Side-chain swaps in a minibinder against a putative Fe-S-cluster oxidoreductase

A proline flanked by two tyrosines marks this site on a putative Fe-S-cluster oxidoreductase from Archaeoglobales. All structures and outcomes here were computed, with changes in binding reflecting how a prediction model rated each interface.

Target: MRIDCRIDGEFCGKCCYETEMPLSKSDIERITSLGYNESEFAVEVNGVKQLRNVDGRCFFLEDNICTIYPYRPEGCRIYPFIYDEERDRIIVDEICPKKDEIERSISHEEIKKIFNRLIRLIKEIYG

Starting binder: NSMSEFEEFKEYVKETIELLKMHERQIKYAMAKRGRPSEALERALELTQKTIKIWEKKLEELENA

Co-folded model of the target and the binder:
Amino acid sequence: MRIDCRIDGEFCGKCCYETEMPLSKSDIERITSLGYNESEFAVEVNGVKQLRNVDGRCFFLEDNICTIYPYRPEGCRIYPFIYDEERDRIIVDEICPKKDEIERSISHEEIKKIFNRLIRLIKEIYG
Amino acid sequence: NSMSEFEEFKEYVKETIELLKMHERQIKYAMAKRGRPSEALERALELTQKTIKIWEKKLEELENA
């Protein structure tokens, strides 16, 4: 199962504006292996490393294209699903233009797989 | 069952290649629209093309299994 973040064939990009996407050590290692220095794409906020913004946009966003799309952070792969800490479950981000479509079409089994993937990521980042 | 899981993974690989090729077309389109070259887009294109080759090899291996 795969969530496509494209609208009318173009990359949506909404999560790439003023991003607060946290980065796991695995994410950082994967991206530095492409030849980027950590200091250019990551900042530390409250003890957690996250994607850096340049002029209100993710460092990797150029002409509304993610320049590392195949190797993007795990959180970017899971988006628009995010963790609702109060209810201990996943939700679809309210800003996602495909929210209603996704909620109508997604099966319980798909939700379980995404939840497990997200919990694993959270554990890797915060754990 | 395991056969269903194998076919699901093969389909996932095909979908991944398709998405990567769509991304490649977007990069080429963006590069064609610019008045000046972009090093970031050139690197993104190269990275995307290399990644497509990796996934195409993966699909070939699955189709030969």

The binder began as 65 residues with two helices. The first ran past the target's Arg2, Arg6, Tyr69 and Pro70, the second past its Thr67, Leu34 and Tyr71, and the connecting loop faced its Glu62 and Asp63. Every swap below was in the binder.

1. I27R and S38H. Ile27, in the first helix, had packed on the target's Ile65, while Ser38, in the loop, grazed its Glu62. Built from the starting design, this mutant was predicted to be by far the weaker binder. No reliable pose emerged. Putting a charge against a hydrophobic side chain may have hurt, but the histidine could also have contributed.

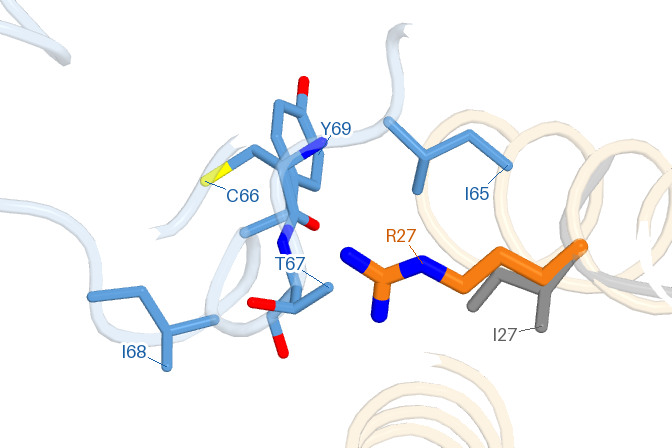
I27R laid onto the earlier pose near target Ile65 and Thr67, with the old side chain gray, the new one orange and target residues blue. Dashes in these pictures mark polar contacts in a single prediction; only those that persist from model to model count as bonds in the text.

2. L19R and A44L. Leu19, in the first helix, had rested on the target's Arg2, and Ala44, in the second, on its Thr67. With both in place, predicted binding was much worse. The model could not place the binder with confidence. Repulsion between arginines and crowding at position 44 were both plausible causes.

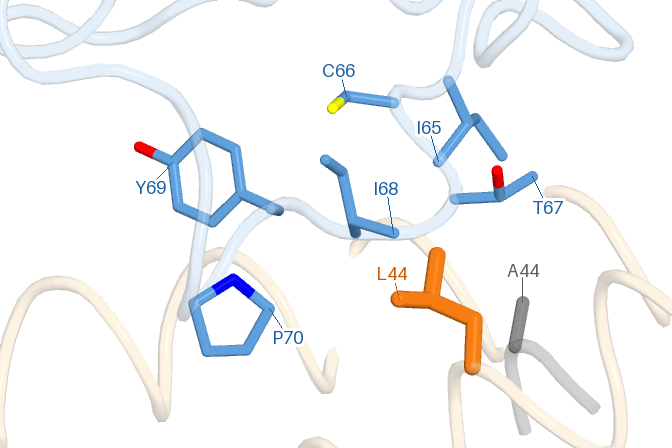
A44L beside target Thr67 and Ile68.

3. S38E and L41E. Ser38 had skimmed the target's Glu62, and Leu41, in the second helix, had packed on its Glu62 and Asp63. This mutant was modelled as a far weaker binder than the starting design. It had no dependable pose, probably because the new carboxylates faced an already acidic loop.

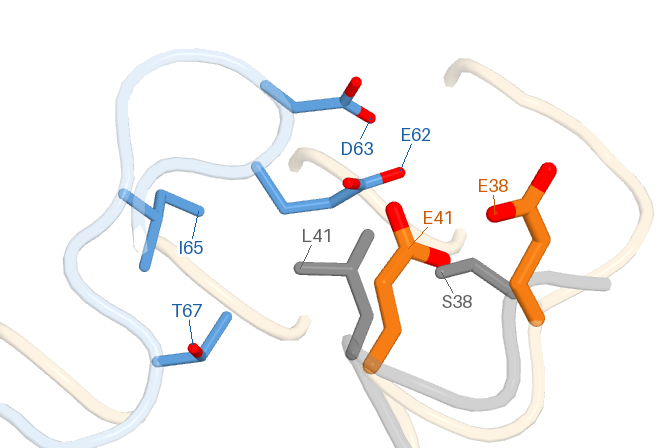
L41E and S38E laid onto the earlier pose near target Glu62 and Asp63.

4. L19P and L41I. The leucines had touched the target's Arg2 and its Glu62 and Asp63, respectively. Expected binding was on par with the starting design, which was kept. Pro19 met the target's Tyr69, and Ile41 its Glu62 and Ile65. Binder Gln26 gained a hydrogen bond to the backbone of target Asn64, while binder Thr16 lost one to target Arg2. Gains and losses may have cancelled, even with proline's tendency to disrupt helices.

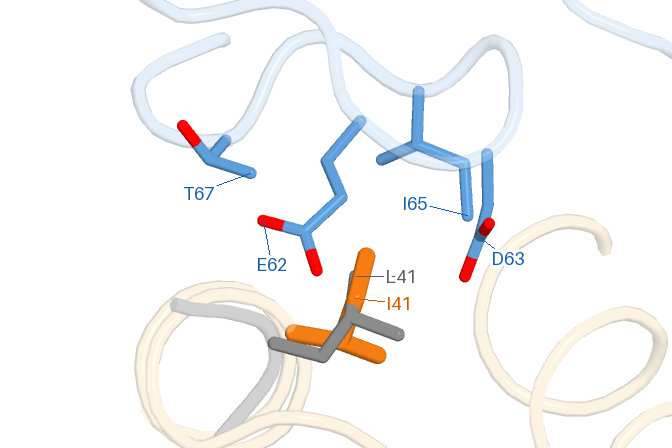
L41I beside target Glu62 and Ile65.

5. H23V and T51L. His23, in the first helix, had hydrogen-bonded to the target's Arg6 and Cys66 backbone and packed on its Tyr69. Thr51, in the second, had touched its Pro70 and hydrogen-bonded to its Tyr71. Once these swaps were made, the predicted grip was far looser. No convincing pose remained. Neither new side chain could form hydrogen bonds, a likely cost that could not be assigned to either alone.

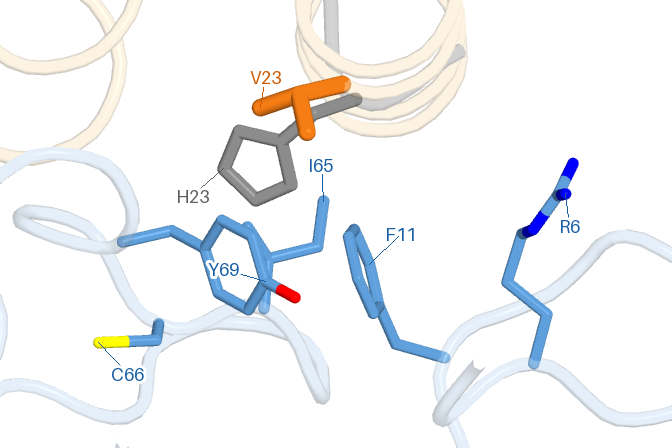
H23V near target Arg6, Cys66 and Tyr69.

6. Q26N and L47I. Gln26, in the first helix, had hydrogen-bonded to the target's Arg6 and touched its Glu10. Leu47, in the second, had packed on its Leu34, Ile68 and Tyr71. The mutant was computed to be the stronger binder and became the best design so far. The pose shifted, with Asn26 just brushing target Ile65 and Ile47 lying against target Leu34, Tyr36 and Tyr71. Binder Leu19 moved from target Arg2 to Tyr69 and Pro70, and binder Leu20 reached target Tyr71. Hydrogen bonds to the target's Arg2 and Arg6 disappeared, so better hydrophobic packing probably outweighed them.

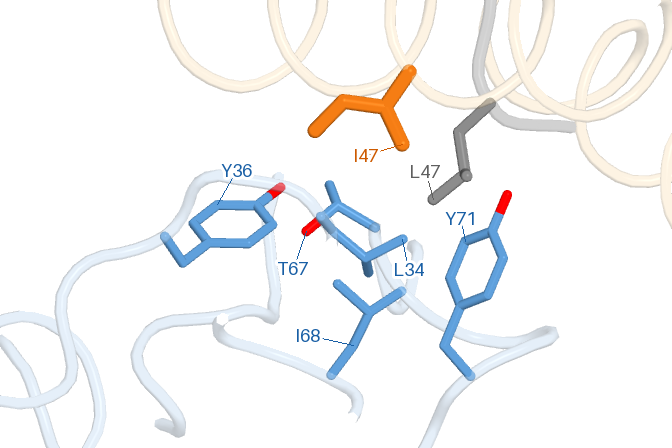
L47I among target Leu34, Tyr36 and Tyr71.

7. A30S and L41N. Ala30, in the first helix, had packed on the target's Ile65, and Leu41 on its Glu62. With this pair, the model suggested much worse binding than for the best design so far. Yet both new residues hydrogen-bonded to target Asp63, and Ser30 still touched target Ile65. The contacts did not explain the drop, though exposed hydrogen bonds often repay little of the cost of displacing water.

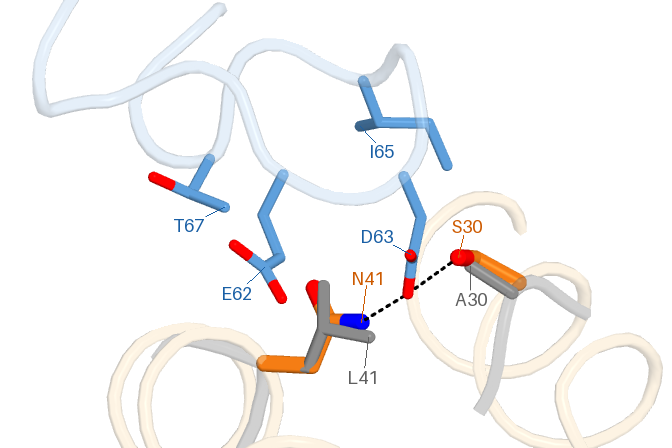
L41N and A30S near target Glu62, Asp63 and Ile65.

8. L20N and I27L. In the first helix, Leu20 had packed on the target's Pro70 and Tyr71, and Ile27 by now only grazed its Ile65. This mutant was a stronger predicted binder and took over as the best design so far. Asn20 kept the packing and added a hydrogen bond to target Tyr71, while Leu27 remained marginal. The new bond was a plausible reason, although leucine also suits a helix better than isoleucine does.

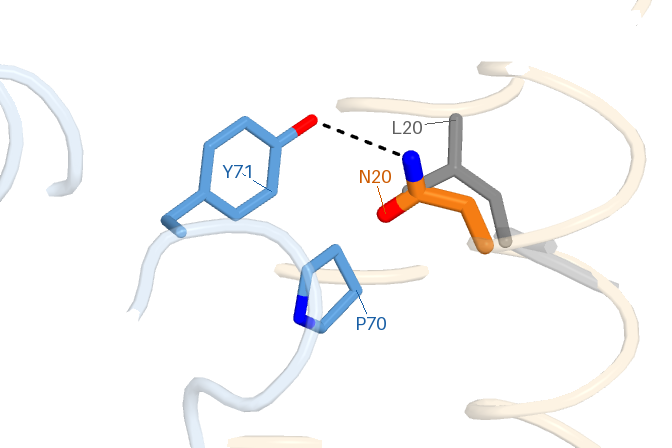
L20N against target Pro70 and Tyr71.

9. E15R and N20A. Glu15, in the first helix, had made no lasting target contact, whereas Asn20 had packed on the target's Pro70 and hydrogen-bonded to its Tyr71. The mutant was expected to show weaker binding than the best design so far. Arg15 found no steady partner either, and Ala20 hardly reached target Tyr71. Binder Leu19 and His23 also lost packing on the target's Pro70 and Tyr69, respectively, suggesting that the asparagine had helped seat this helix.

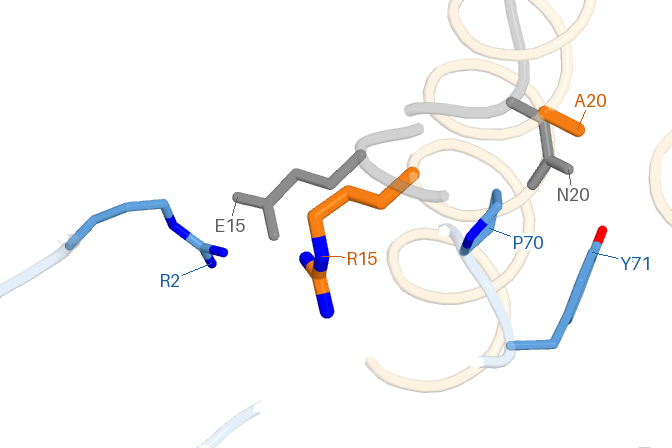
N20A and E15R with target Arg2, Pro70 and Tyr71.

10. A40K and T51M. In the second helix, Ala40 had touched the target's Glu62, and Thr51 its Tyr71. After these swaps, the modelled grip was tighter, making this the best design so far. Lys40 lay along target Phe59 and Glu62 and hydrogen-bonded to the Phe59 backbone. Met51 spanned target Leu34 and Tyr71. Both longer side chains reached additional surface, so either or both could have helped.

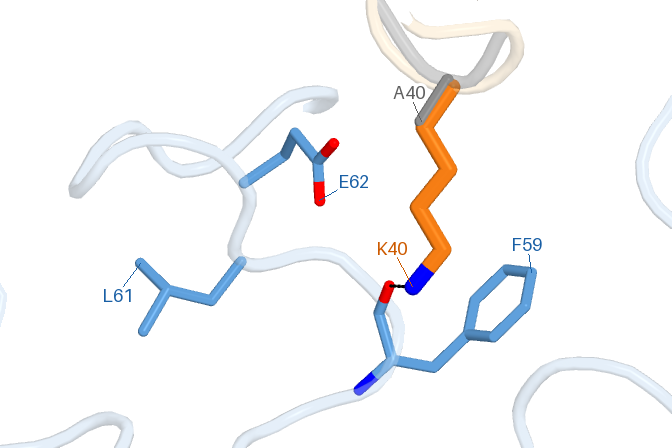
A40K beside target Phe59, Leu61 and Glu62.

11. L27A and L41A. Leu27 had brushed the target's Ile65, and Leu41 had packed on its Glu62. Built from the best design so far, this mutant came out as the weaker binder in the prediction. Both alanines made only glancing contact with those partners. Lost packing at position 41 was the most visible change and a likely cost.

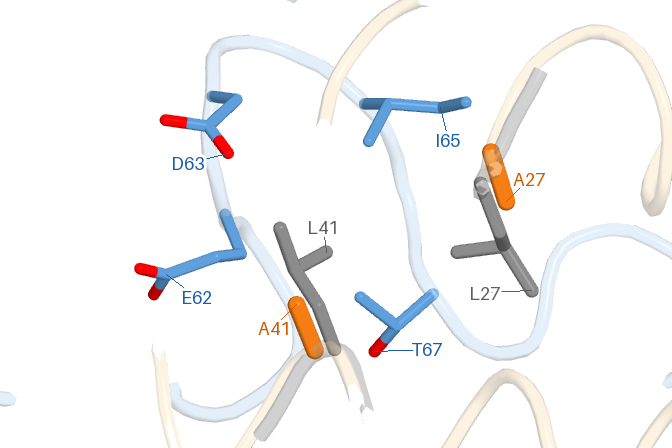
L41A and L27A near target Glu62 and Ile65.

12. M22K and R43K. Met22, in the first helix, no longer had a steady target contact. Arg43, in the second, had hydrogen-bonded to the target's Gly35 backbone, packed on its Tyr36 and formed a salt bridge with its Glu40. With the lysines in place, predicted binding was about the same, and neither was kept. Lys43 retained the packing and salt bridge, which apparently sufficed without the backbone bond. Lys22 approached the like-charged target Arg6 with no evident net penalty.

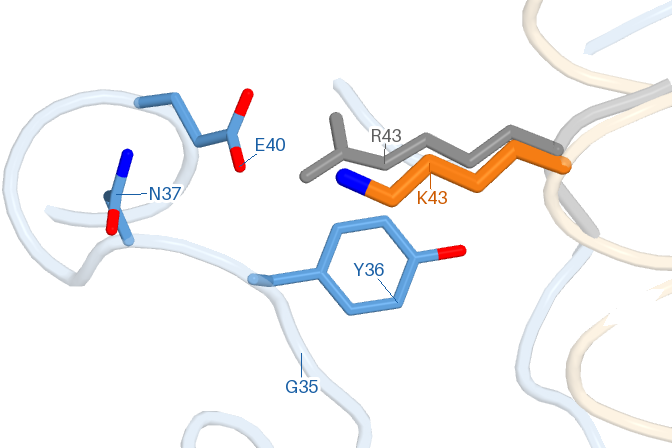
R43K near target Gly35, Tyr36 and Glu40.

13. N26T and L27W. Both original residues had only skimmed the target's Ile65. This mutant was a much weaker computed binder than the best design so far. Both replacements packed on target Ile65, and Trp27 also reached target Thr67. However, binder His23 lost its bond to the target's Thr67 backbone, and binder Leu19 and Asn20 lost its Tyr69 and Pro70, respectively. The added bulk may have levered the first helix away.

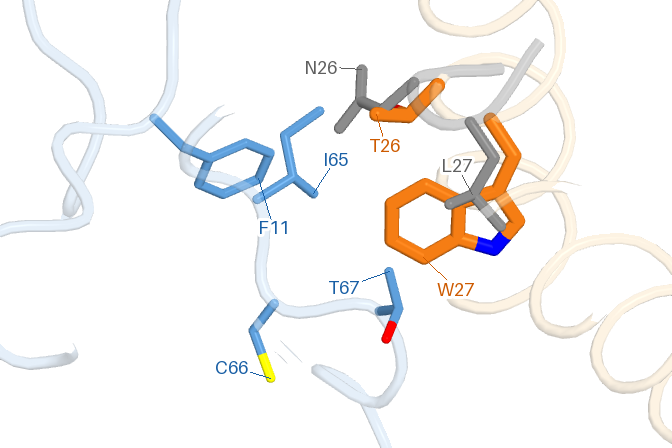
L27W and N26T near target Ile65 and Thr67.

14. H23I and A44L. His23 had hydrogen-bonded to the target's Thr67 backbone and packed on its Thr67, Tyr69 and Pro70. Ala44 had also sat against that threonine. The expectation was far weaker binding than with the best design so far. No trustworthy pose was found, as in the earlier mutants that changed either position. A lost backbone bond and crowding were both credible, but neither swap was tested alone.

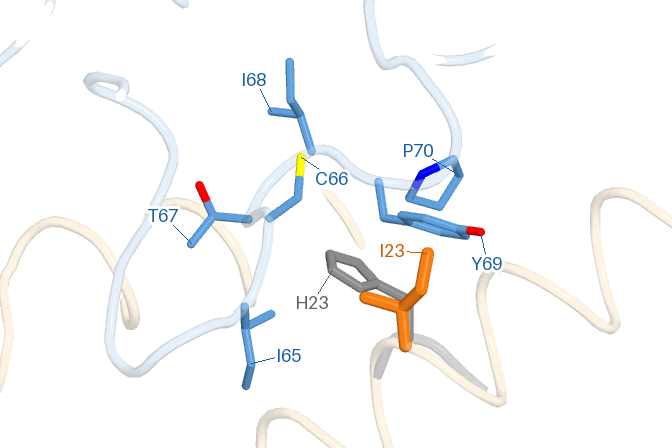
H23I laid onto the earlier pose near target Thr67, Tyr69 and Pro70.

15. L19Y and A30G. Leu19 had packed on the target's Tyr69 and Pro70, and Ala30 had grazed its Asp63 and Ile65. Once both were swapped, the binder was predicted to hold on more loosely. Tyr19 kept the packing and added a hydrogen bond to target Arg72, while Gly30 stayed marginal. The contacts offered no explanation, but glycine may have destabilized the helix.

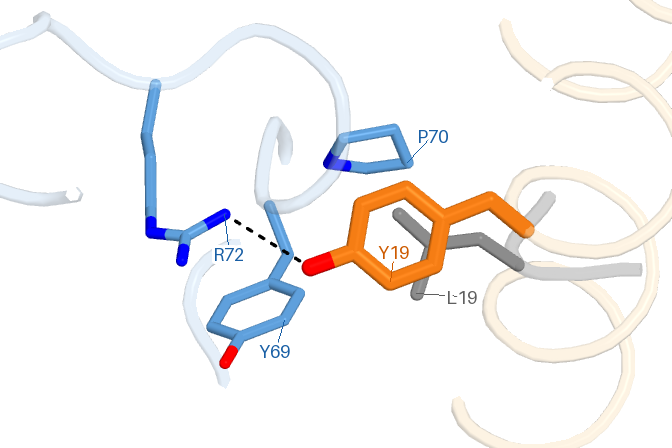
L19Y beside target Tyr69, Pro70 and Arg72.

16. R34I and R43N. Arg34, in the loop, had formed salt bridges with the target's Glu62 and Asp63, and Arg43 with its Glu40. Next to the best design so far, this mutant was modelled as the weaker binder. Ile34 merely packed on target Asp63, and Asn43 scarcely touched target Tyr36. Losing the charge pairing at both acidic patches probably accounted for the decline.

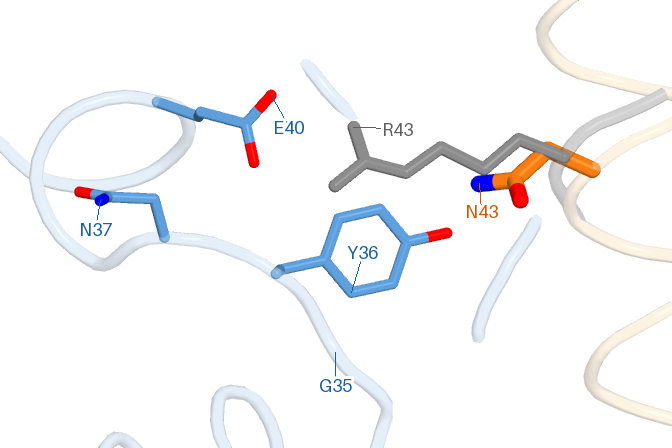
R43N near target Tyr36 and Glu40.

17. L19Q and M51Q. Leu19 had rested on the target's Tyr69 and Pro70, and Met51 on its Leu34 and Tyr71. With the glutamines, computed binding was essentially unchanged, and the best design so far stood. Gln19 only brushed target Pro70, but Gln51 preserved methionine's packing and hydrogen-bonded to target Tyr71. A gain at one position may have offset a loss at the other.

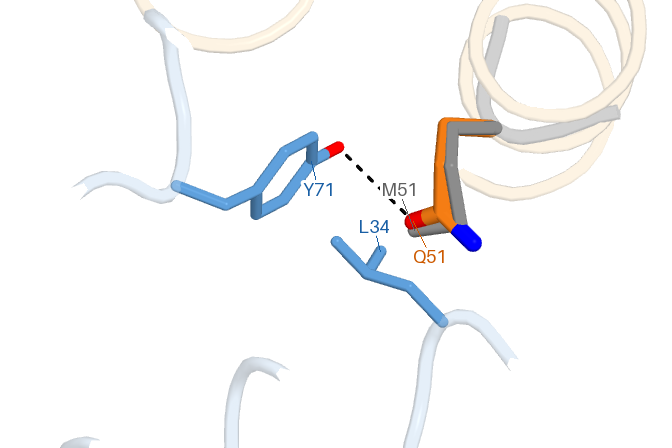
M51Q against target Leu34 and Tyr71.

18. N20Q and K40L. Asn20 had hydrogen-bonded to the target's Tyr71, and Lys40 to its Phe59 backbone. This mutant was a weaker predicted binder than the best design so far. Gln20 reproduced asparagine's contacts, while Leu40 packed on target Phe59, Phe60 and Thr67 without a hydrogen bond. Binder Arg43 and Trp55 also lost their bonds to target Gly35 and Tyr71, respectively. Losing the lysine seemed the likelier cause, though the longer glutamine could have disturbed its neighbors.

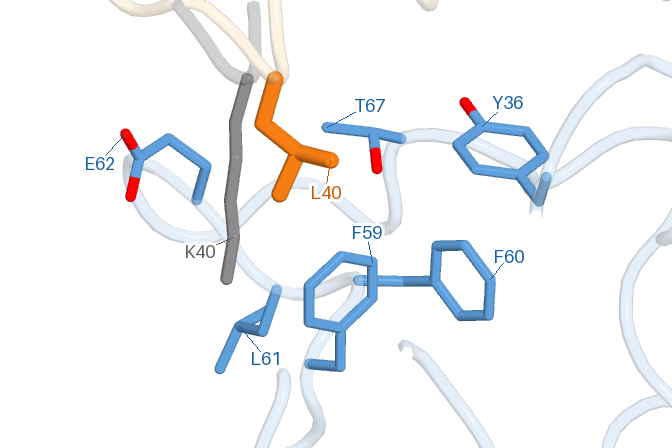
K40L among target Phe59, Phe60, Glu62 and Thr67.

19. L41R and M51V. Leu41 had packed on the target's Glu62, and Met51 on its Leu34 and Tyr71. The mutant was expected to bind much more weakly than the best design so far. Arg41 formed salt bridges with target Glu62 and Asp63, but binder Arg34 lost its bridge to that glutamate. Val51 fell short of target Leu34, and binder Trp55 lost its bond to target Tyr71. The arginines may have competed while packing thinned at the helix's other end.

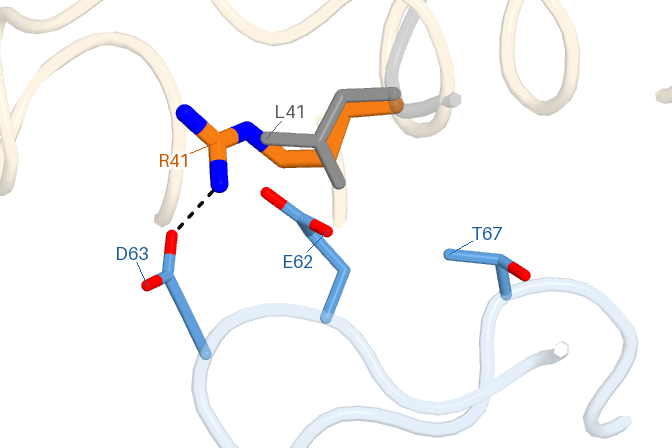
L41R beside target Glu62 and Asp63.

The best design overall was mutant 10, carrying L20N, Q26N, I27L, A40K, L47I and T51M. It had a confidently modelled interface and far better predicted binding than the start.

Final binder: NSMSEFEEFKEYVKETIELNKMHERNLKYAMAKRGRPSEKLERALEITQKMIKIWEKKLEELENA

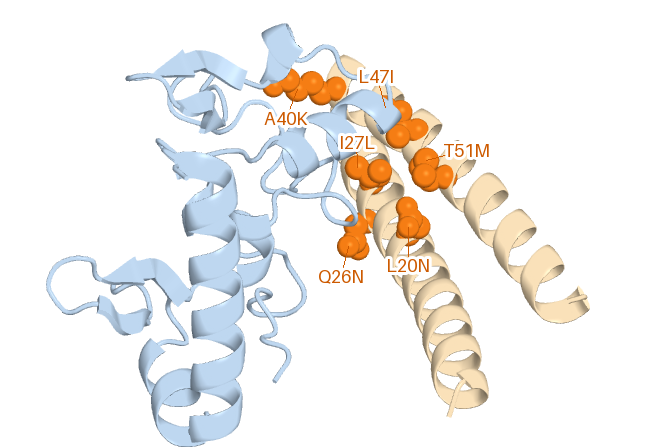
The final complex, with the target pale blue, the binder pale orange and side chains that differ from the start as orange spheres.

Since swaps came in pairs, preferences at single positions remained inferences. Around the target's Leu34, Tyr36 and Tyr69 to Tyr71, the predictions favored close packing combined with hydrogen bonds. The binder supplied Leu19 and Ile47 for packing, Asn20 and Trp55 for bonds to target Tyr71, and a long, flexible side chain at 51, either methionine or possibly glutamine. Beside target Thr67, they favored keeping binder His23 for its backbone bond and binder Ala44 for its small size.

Around the target's acidic residues, the predictions favored arginine at binder position 34, lysine at 40 and either at 43, with Ser38 hydrogen-bonding to target Glu62. Position 41 fared best as leucine or isoleucine despite its charged surroundings. They argued against acids facing target Glu62 and Asp63, bulky residues at binder positions 27 and 44, and new contacts that came at the expense of those along target Thr67 to Tyr71.